Designing a minibinder against methionine synthase

This site on methionine synthase from Bacillota asks a binder to handle two kinds of surface at once. Hydrophobic side chains lie exposed on helices bordered by charged residues, while the neighbouring loops present carboxylates and backbone groups that are costly to bury without a partner. The binder is a 67-residue protein with three helices. All structures and changes in binding described here are computational predictions, not experimental observations.

Target sequence: MKDLIISAVEELNEEKVYKLVEVALDNGLSIKEIIDSVKTGMDRVGKLYEEKSYYIADLIMAGIIFKEILKMKNMQPEKDDNENTIGTIVIGTAKGDLHDIGKYIFSGIAKSENLKVIDLGTDVSSEQFISAIKKYNPDIVGISAILTLAINSMKNIIDSIESSGLRNGLKIIIGGCSVSKEVCRFVGADAYTKDASDGMKTCLKWIAEKSEEKNE

Starting binder: SYNEMVDRIAKDLVEIIRKYIKNPEKVKKLIENVKELSEEAKKDPELIYELYILAYEIYKEVLKENQ

In silico complex, binder last:
């Protein structure tokens, strides 16, 4: 199963990849196992490009395949049908940034922890964040970015949340490869993370603290 | 090497941007994105897959400008 996905990705056979991913999900492969198999295939595409057997058009096709797999409905953990979520998180990638894979992983972990996830997508404006906060009244806002250019966008989003009177009672976490303690302080976030699992531990701590305050 | 491959991807993408994208503000932004992401991908190989996605986003922009 995994070897078939890897080979289909290496061949850039889009239709075969999507069929095999659906069959793999139906046969009980985890989302993580599927993503790891796709990455292994993409590493082989990279090697073929390095060897000049593939060209830039082949890497574009690899990007298409990866993006489409992440969009498949069966590639998200199903939420518990009981609707007993422990909190709500609004997440998006800051305007000027297209980072999607890390946000996808973080969202999956959040759903498995019984958080309601409102995913705004990528290239998300301050206005879109504010609208979602008003609509969903989240406990947590997550802002993702890879590019240093997006750090100012993060700050603009957080400043807009504050000027709209929505900052109080809200926890803000930033994530991505460009974040640091210094960036966190600069943009006015409550925490930063470079690792989806560690970021989720922080979020769960915040949810637990808020629940204890409510029960007092 | 991996680093040489990443540099070649960045070069190939910059060439596509300069050749097929007409809006100078988009050209500047996309080239900055390619260069920054490629440097980060050398430090963290997990970012190579984001670079492939960026290649697709550039391709979509080329299609918009040449429709």
């Amino acid at each position: 199963m995994k070897d078939l996905i890897i080979s289909a990705v290496e061949e850039l056979n889009e239709e075969k990849v999507y069929k095999l991913v659906e069959v793999a999900l139906d046969n009980g492969l985890s989302i993580k196992e599927i993503i790891d198999s796709v990455k292994t295939g993409m590493d082989r595409v990279g090697k073929l490009y390095e060897e000049k057997s593939y060209y830039i058009a082949d890497l574009i096709m690899a990007g298409i395949i990866f993006k489409e797999i992440l969009k498949m409905k069966n590639m998200q953990p199903e939420k518990d049908d009981n609707e007993n979520t422990i909190g709500t998180i609004v997440i998006g990638t800051a305007k000027g940034d297209l980072h999607d894979i890390g946000k996808y992983i973080f969202s999956g972990i959040a759903k498995s922890e019984n958080l309601k996830v409102i995913d705004l997508g990528t290239d998300v404006s301050s206005e879109q964040f504010i609208s979602a906060i008003k609509k969903y009244n989240p406990d947590i806002v997550g802002i993702s970015a890879i590019l240093t250019l997006a750090i100012n966008s993060m700050k603009n989003i957080i400043d807009s949340i504050e000027s709209s009177g929505l900052r109080n009672g809200l926890k803000i976490i930033i994530g991505g490869c460009s974040v640091s303690k210094e960036v966190c302080r600069f943009v006015g976030a409550d925490a930063y993370t470079k690792d989806a699992s560690d970021g989720m531990k922080t979020c769960l701590k915040w949810i637990a603290e808020k629940s204890e305050e409510k029960n007092e | 090497s991996y680093n040489e491959m990443v540099d070649r991807i960045a070069k190939d993408l910059v060439e596509i941007i300069r050749k097929y994208i007409k809006n100078p503000e988009k050209v500047k932004k996309l080239i900055e994105n390619v260069k920054e992401l490629s440097e980060e991908a050398k430090k963290d190989p997990e970012l190579i897959y984001e670079l492939y996605i960026l290649a697709y986003e550039i391709y979509k922009e080329v299609l918009k400008e040449n429709q």

Each trial makes substitutions in the reference, the best binder so far, and is compared with it. Substituted residues always belong to the binder, and the residues they touch belong to the target.

1. Ser1→Gln, Arg8→Ile and Ile9→Val alter helix 1, and Leu37→Gly alters helix 2. Ser1 hydrogen-bonds to target Glu50, Arg8 and Ile9 hold target Tyr49, and Leu37 rests on target Ile146. The modelled interface deteriorates sharply, and the binder can no longer be placed reliably. Losing the arginine's hydrogen bonds and putting glycine in a helix are both plausible causes.

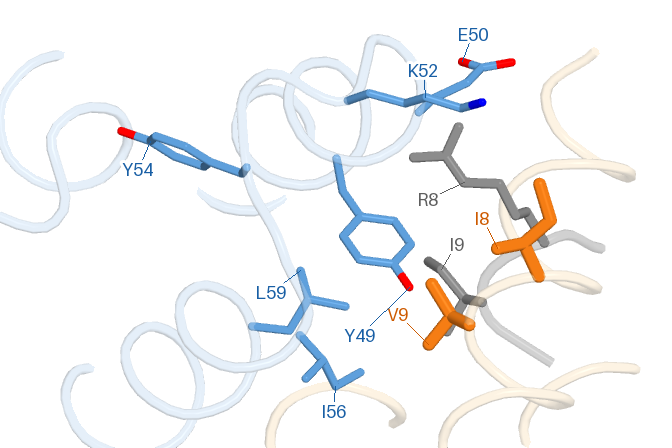
Arg8→Ile and Ile9→Val near target Tyr49, Lys52 and Leu59, with old side chains gray, new ones orange and target residues blue. Each close-up shows one of several predicted models, with close polar atoms joined by dashes; some don't hold up in repeat predictions, and the text doesn't count them.

2. Asp12→Met, Tyr52→Ile, Tyr56→His and Glu57→Trp come together. Asp12 hydrogen-bonds to target Tyr49, Tyr52 covers target Met42, Leu59 and Ala62, and Tyr56 lies along target Gly63, Ile64 and Lys67, which Glu57 grazes. The result is a large deterioration of the modelled interface. His56 keeps its neighbours, but Met12 loses the hydrogen bond and Ile52 no longer reaches Leu59, either of which may contribute.

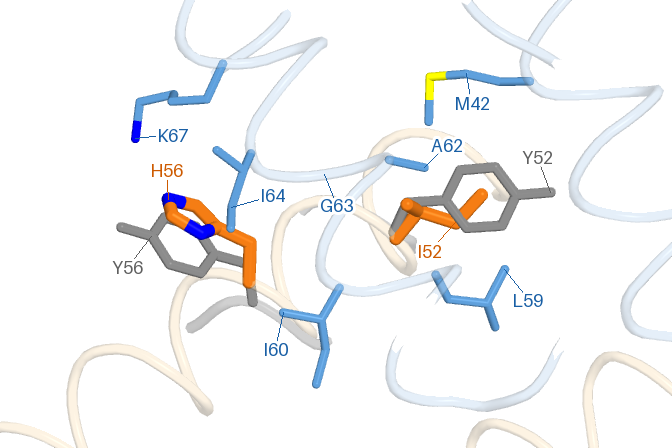
Tyr56→His and Tyr52→Ile beside target Met42, Leu59, Ile64 and Lys67.

3. Ile9→Asn changes a contact with target Tyr49 and Leu59, and Ala55→Phe one with target Ile60. The modelled interface deteriorates severely. Asn9 gives up Leu59, while Phe55 spreads over target Ile56, Leu59 and Ile60. Binder Leu13 also leaves Ile56, so the ring may be crowding helix 1 away.

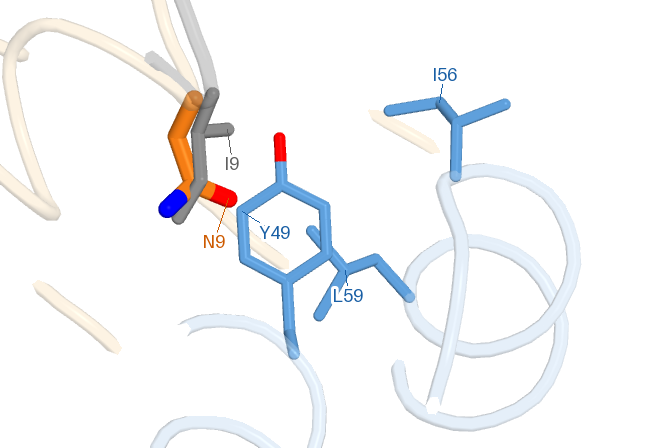
Ile9→Asn beside target Tyr49, Ile56 and Leu59.

4. Glu46→Ala and Leu47→Arg replace, respectively, a salt-bridge partner of target Lys39 and a hydrophobic contact with target Ile146 and Cys177. Here the modelled interface deteriorates. Ala46 makes no lasting contact and Arg47 retains only Cys177, so the cost could come from lost charge pairing, lost packing or both.

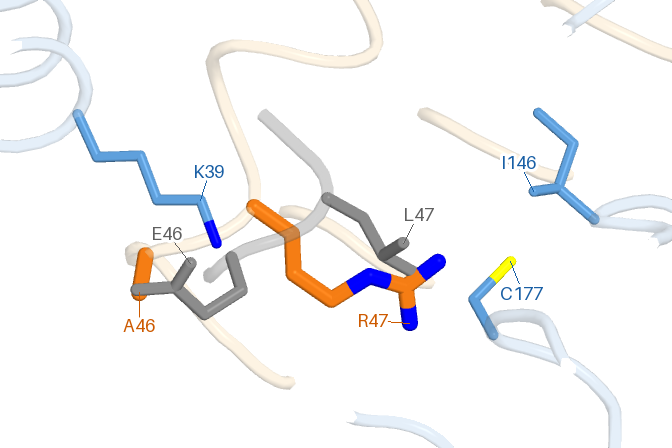
Leu47→Arg and Glu46→Ala with target Lys39, Ile146 and Cys177.

5. This trial combines Arg8→Gln, Glu50→Thr, Ile53→Ser and Ala55→Asp. Binder Glu50 hydrogen-bonds to target His99 and the backbone of Asp100 and Ile101, while Arg8, Ile53 and Ala55 touch target Tyr49, Ile101 and Ile60, respectively. A steep deterioration of the modelled interface follows. Thr50 makes none of those loop bonds, and Ser53 and Asp55 press polar groups against isoleucines, probably at a cost in desolvation.

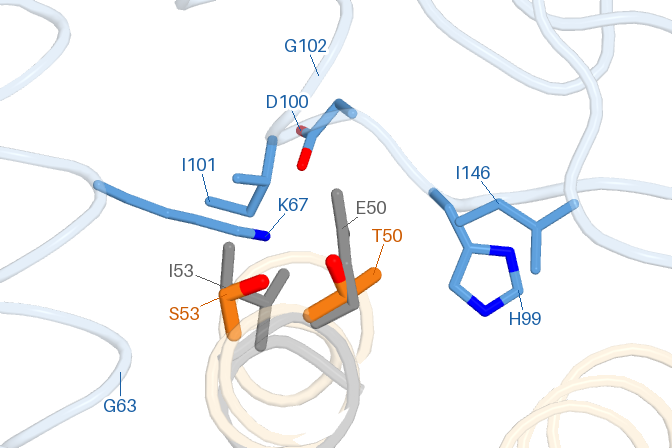
Glu50→Thr and Ile53→Ser near target His99, Asp100 and Ile101.

6. Met5→Tyr changes the residue over target Gly46, Tyr49 and Glu50, and Glu40→Met the one against target Cys177. The modelled interface is essentially unchanged, and neither substitution is kept. Both new side chains find the same partners, suggesting some freedom of chemistry at these positions.

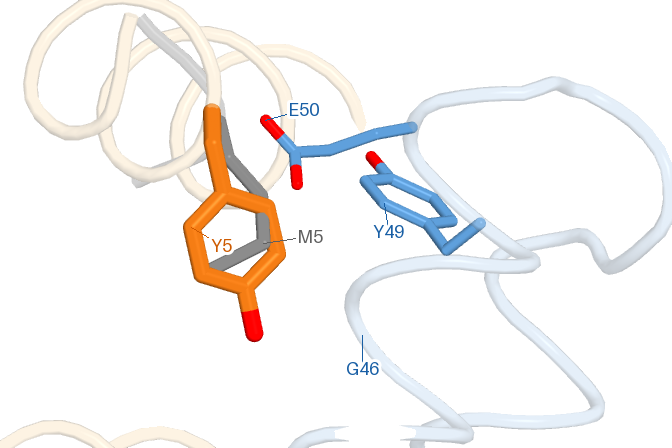
Met5→Tyr against target Gly46, Tyr49 and Glu50.

7. Glu50→Asp shortens the acid bonded to the target's His99 loop, and Tyr56→Ala trims the ring beside target Gly63, Ile64 and Lys67. The modelled interface holds level, so the reference stays. Asp50 loses the hydrogen bonds and sits near the like-charged target Asp100, while Ala56 loses Lys67. New bonds from binder Tyr52 to the target backbone, and packing of Tyr59 on Ile64, may compensate.

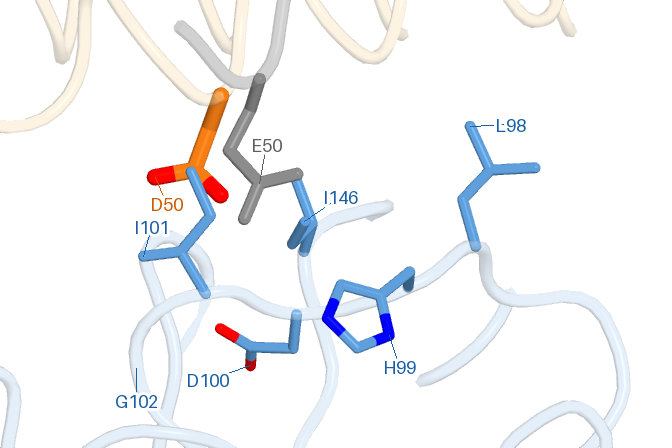
Glu50→Asp beside target His99, Asp100, Ile101 and Ile146.

8. Arg8→Glu, Glu36→Asp, Tyr52→Arg and Tyr59→Phe span all three helices. Arg8 bonds to target Tyr49 and Glu36 to target Thr148, while Tyr52 covers the target's Met42 patch and Tyr59 its Ile60. The modelled interface deteriorates greatly, leaving no dependable binding geometry. Forcing arginine's charge onto a hydrophobic patch is one suspect, though there are no contacts to confirm it.

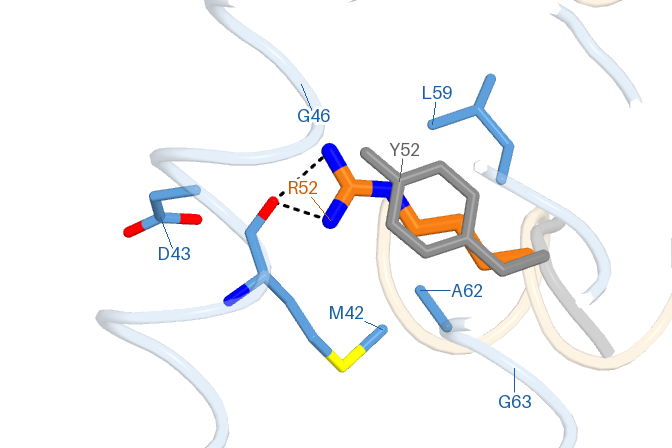
Tyr52→Arg near target Met42, Leu59 and Ala62.

9. The substitutions are Met5→Val, Ile9→Leu, Glu36→His and Glu57→Ala. Met5 and Ile9 flank target Tyr49, Glu36 bonds to the side chain and backbone of target Thr148, and Glu57 brushes target Lys67. Together they make the modelled interface deteriorate. Leu9 preserves its contacts, but Val5 loses target Gly46 and His36 trades the Thr148 bonds for packing on Leu149, making these two the likelier causes.

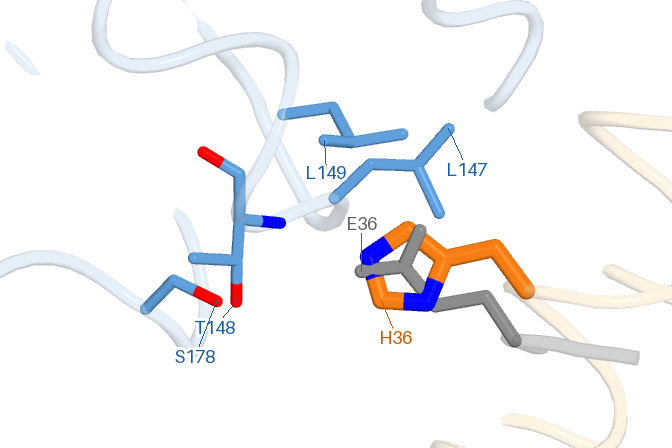
Glu36→His beside target Leu147, Thr148 and Leu149.

10. Ile9→Val and Glu46→Asp each remove one carbon, from the contact with target Tyr49 and Leu59 and from the bridge to target Lys39. No appreciable change appears in the modelled interface, and the pair is not carried forward. Packing and salt bridge both survive, so exact length seems unimportant here.

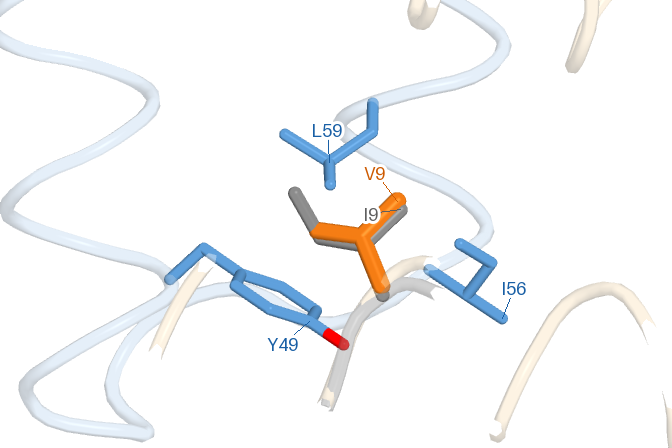
Ile9→Val beside target Tyr49, Ile56 and Leu59.

11. Glu46→Arg, Ile53→Val, Ala55→Leu and Glu57→Gly run along helix 3, where the old residues meet target Lys39, Ile101, Ile60 and, faintly, Lys67. The modelled interface deteriorates. Val53 adds target Gly63 and Leu55 adds target Ile56 and Leu59, but the salt bridge disappears and helix 1 loses backbone bonds to target Tyr49. Charge reversal at 46 or bulk at 55 may outweigh the added packing.

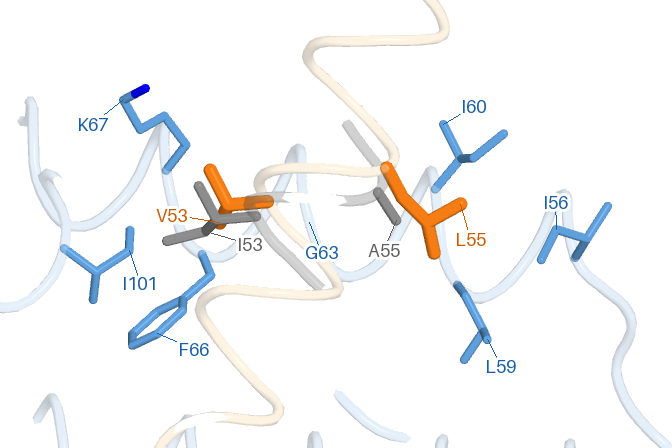
Ile53→Val and Ala55→Leu among target Ile56, Leu59, Ile60 and Ile101.

12. Tyr2→Arg, Arg8→Met and Ile9→Ala accompany Leu47→Phe. Tyr2 skims target Glu50, Arg8 and Ile9 hold target Tyr49, and Leu47 touches target Ile146 and Cys177. The modelled interface comes out about even, and the reference stands. Met8 and Ala9 still lie against Tyr49, while Phe47 meets target Cys177 and Lys194. The arginine's side-chain bonds appear dispensable in this combination.

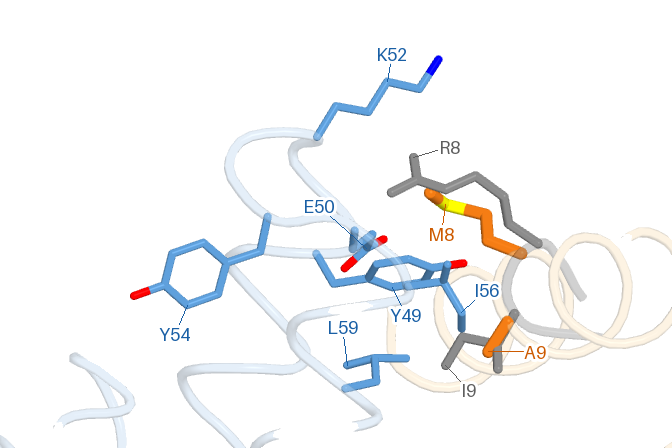
Arg8→Met and Ile9→Ala near target Tyr49, Glu50, Lys52 and Leu59.

13. Tyr2→Asp and Glu57→Lys alter marginal contacts, Glu46→Val the bridge to target Lys39, and Tyr52→Leu the cover over target Met42, Leu59 and Ala62. The modelled interface suffers a large deterioration. Lys57 pairs with target Asp100 and Leu52 exchanges Ala62 for Val45, but the Lys39 bridge and several contacts with target Tyr49 vanish. The new ion pair apparently cannot offset these losses.

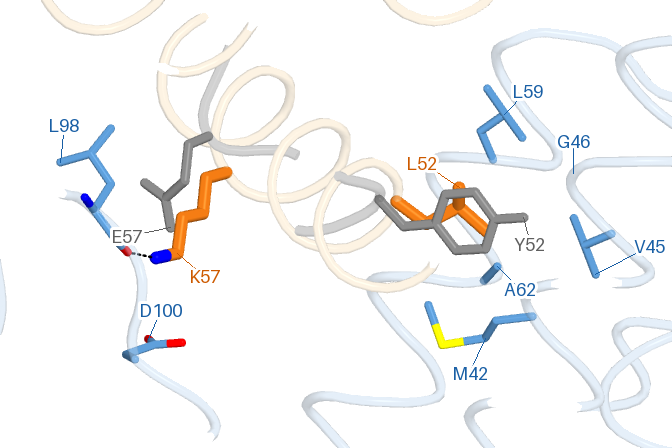
Tyr52→Leu and Glu57→Lys with target Met42, Val45, Leu59 and Asp100.

14. Asp12→Glu lengthens the acid touching target Tyr49 and Ile56, and Lys29→Leu replaces a residue that hardly reaches target Gly96. The modelled interface improves, and this design becomes the reference. Glu12 keeps its partners, Leu29 settles against target Gly96, Leu98 and Asp123, and binder Asn33 gains hydrogen bonds to the backbone of Gly96 and Leu98. Better seating of helix 2 on this loop is the likely reason, although neither substitution is tested alone.

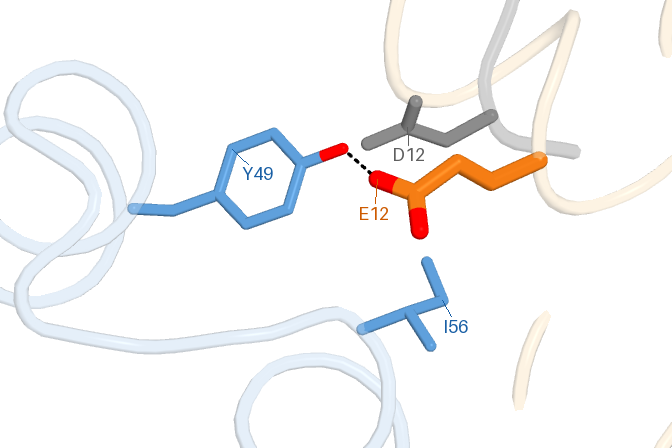
Asp12→Glu beside target Tyr49 and Ile56.

15. Glu50→Asp, Tyr52→Met, Ile53→Val and Tyr56→Gly all shrink side chains on helix 3. On the target, the old residues touch the His99 loop (50), Met42 and Leu59 (52), Phe66, Lys67 and Ile101 (53), and Gly63, Ile64 and Lys67 (56). An improvement in the modelled interface carries all four into the reference. Asp50 and Gly56 shed contacts, Met52 keeps both partners and Val53 adds Gly63. Binder Glu57 now packs against Lys67, and binder Lys60 bridges to target Glu68, so a slimmer helix may fit more closely.

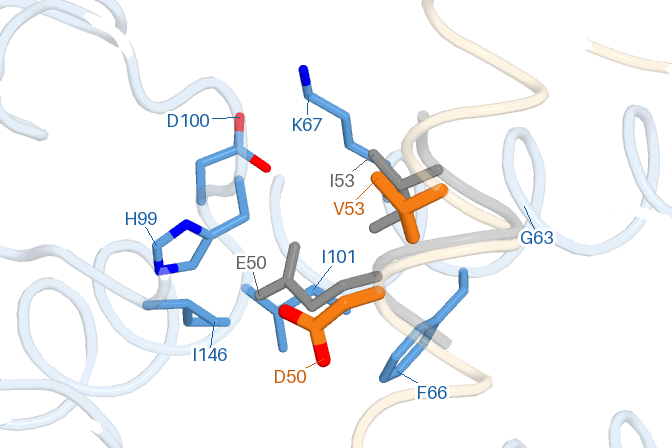
Ile53→Val and Glu50→Asp near target Gly63, Phe66, Lys67 and Ile101.

16. Pro45→Lys changes a residue with no lasting target contact, and Tyr59→Gly removes a ring from target Ile60 and Ile64. The modelled interface neither gains nor loses appreciably, so the reference is retained. Lys45 finds no partner and Gly59 only grazes Ile60. Added packing by binder Leu47, Asp50 and Met52 may balance the loss.

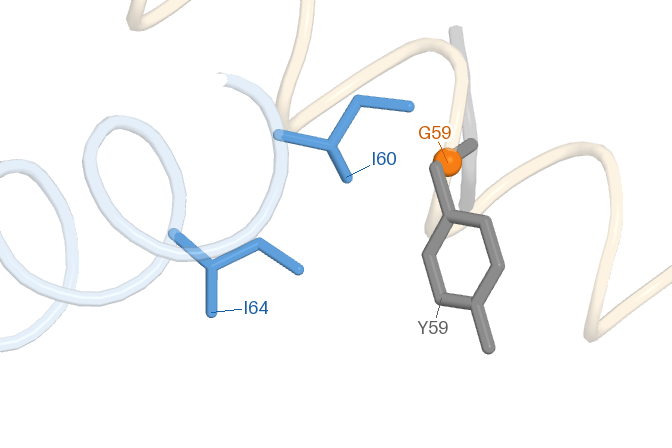
Tyr59→Gly beside target Ile60 and Ile64.

17. Leu29→His and Glu36→Val alter contacts with the target loops around Leu98 and Leu147. With them come Met52→Asn, over target Met42 and Leu59, and Val53→Tyr, among target Gly63, Phe66, Lys67 and Ile101. This set makes the modelled interface deteriorate. Val36 keeps its partners, and His29 and Tyr53 hydrogen-bond to target Asp123 and Asp100, respectively. However, Asn52 loses Leu59 and Tyr53 leaves Gly63 and Phe66, and the new bonds probably fail to repay that packing.

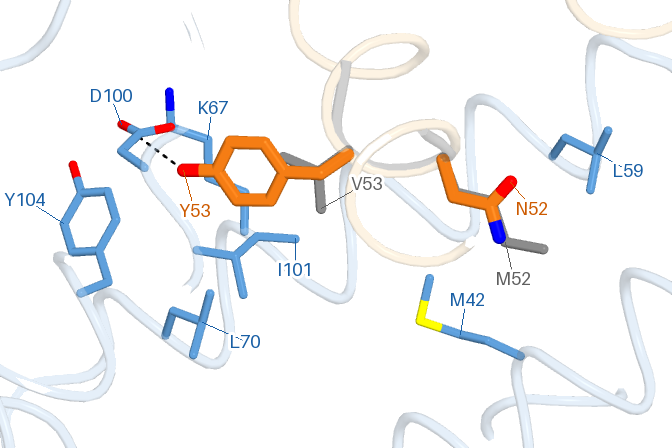
Val53→Tyr and Met52→Asn with target Met42, Leu59, Lys67, Asp100 and Ile101.

18. Leu30→Phe enlarges a residue just within reach of target Leu98, while Tyr59→Gly again takes the ring off target Ile60 and Ile64. The modelled interface stays much the same, and neither is adopted. Phe30 now rests on Leu98 and Gly59 makes little contact. Two neutral results with glycine suggest that the ring at 59 is optional.

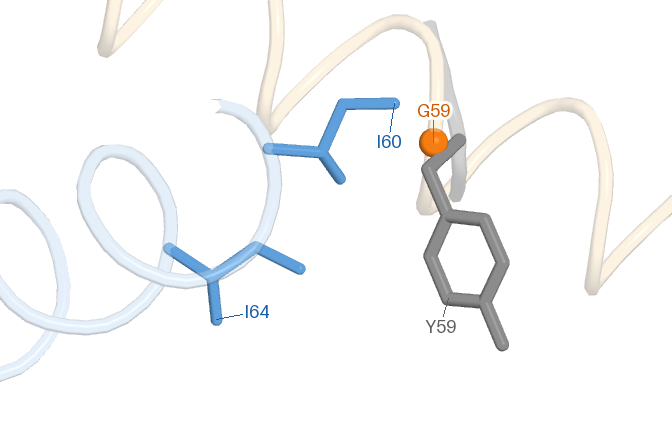
Tyr59→Gly near target Ile60 and Ile64.

The best design is that of trial 15, carrying Asp12→Glu, Lys29→Leu, Glu50→Asp, Tyr52→Met, Ile53→Val and Tyr56→Gly. Its modelled interface is greatly improved over the start and is predicted with confidence.

Final binder: SYNEMVDRIAKELVEIIRKYIKNPEKVKLLIENVKELSEEAKKDPELIYDLMVLAGEIYKEVLKENQ

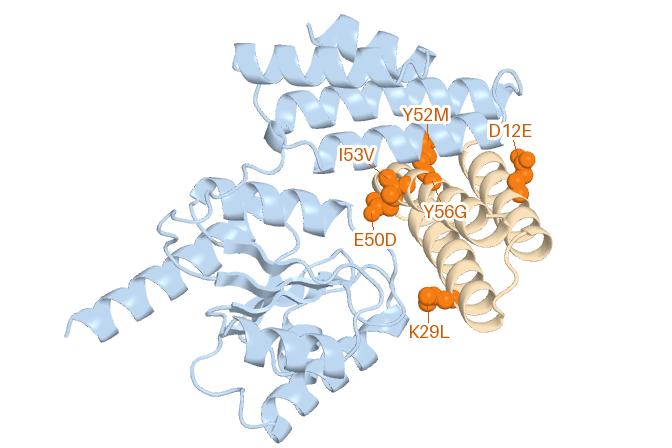
The whole final complex, with the target pale blue, the binder pale orange and side chains that differ from the start as orange spheres.

The predictions favor a binder whose helix 3 lays modestly sized nonpolar side chains on the target: Met52 on Met42 and Leu59, Val53 between Phe66 and Ile101, and Ala55 against Ile60. Small residues at 50 and 56 accompany that fit. Around it, the favored design matches the target's charges, with an acid of either length at 46 for Lys39, Glu57 for Lys67 and Lys60 for Glu68. Binder Tyr49, never varied, hydrogen-bonds to target Asp43.

On the flanks, the predictions favor nonpolar packing from positions 5 and 9 and an acid at 12 around target Tyr49, with Leu29 and the hydrogen-bonding Asn33 against the target's Gly96–Leu98 loop. They disfavor designs that lose the acid at 46, put bulk or charge at 55, replace Glu36, place Ser or Tyr at 53, or use Arg, Asn or a branched aliphatic residue at 52. Because every trial changes several residues, each of these preferences is inferred from combinations.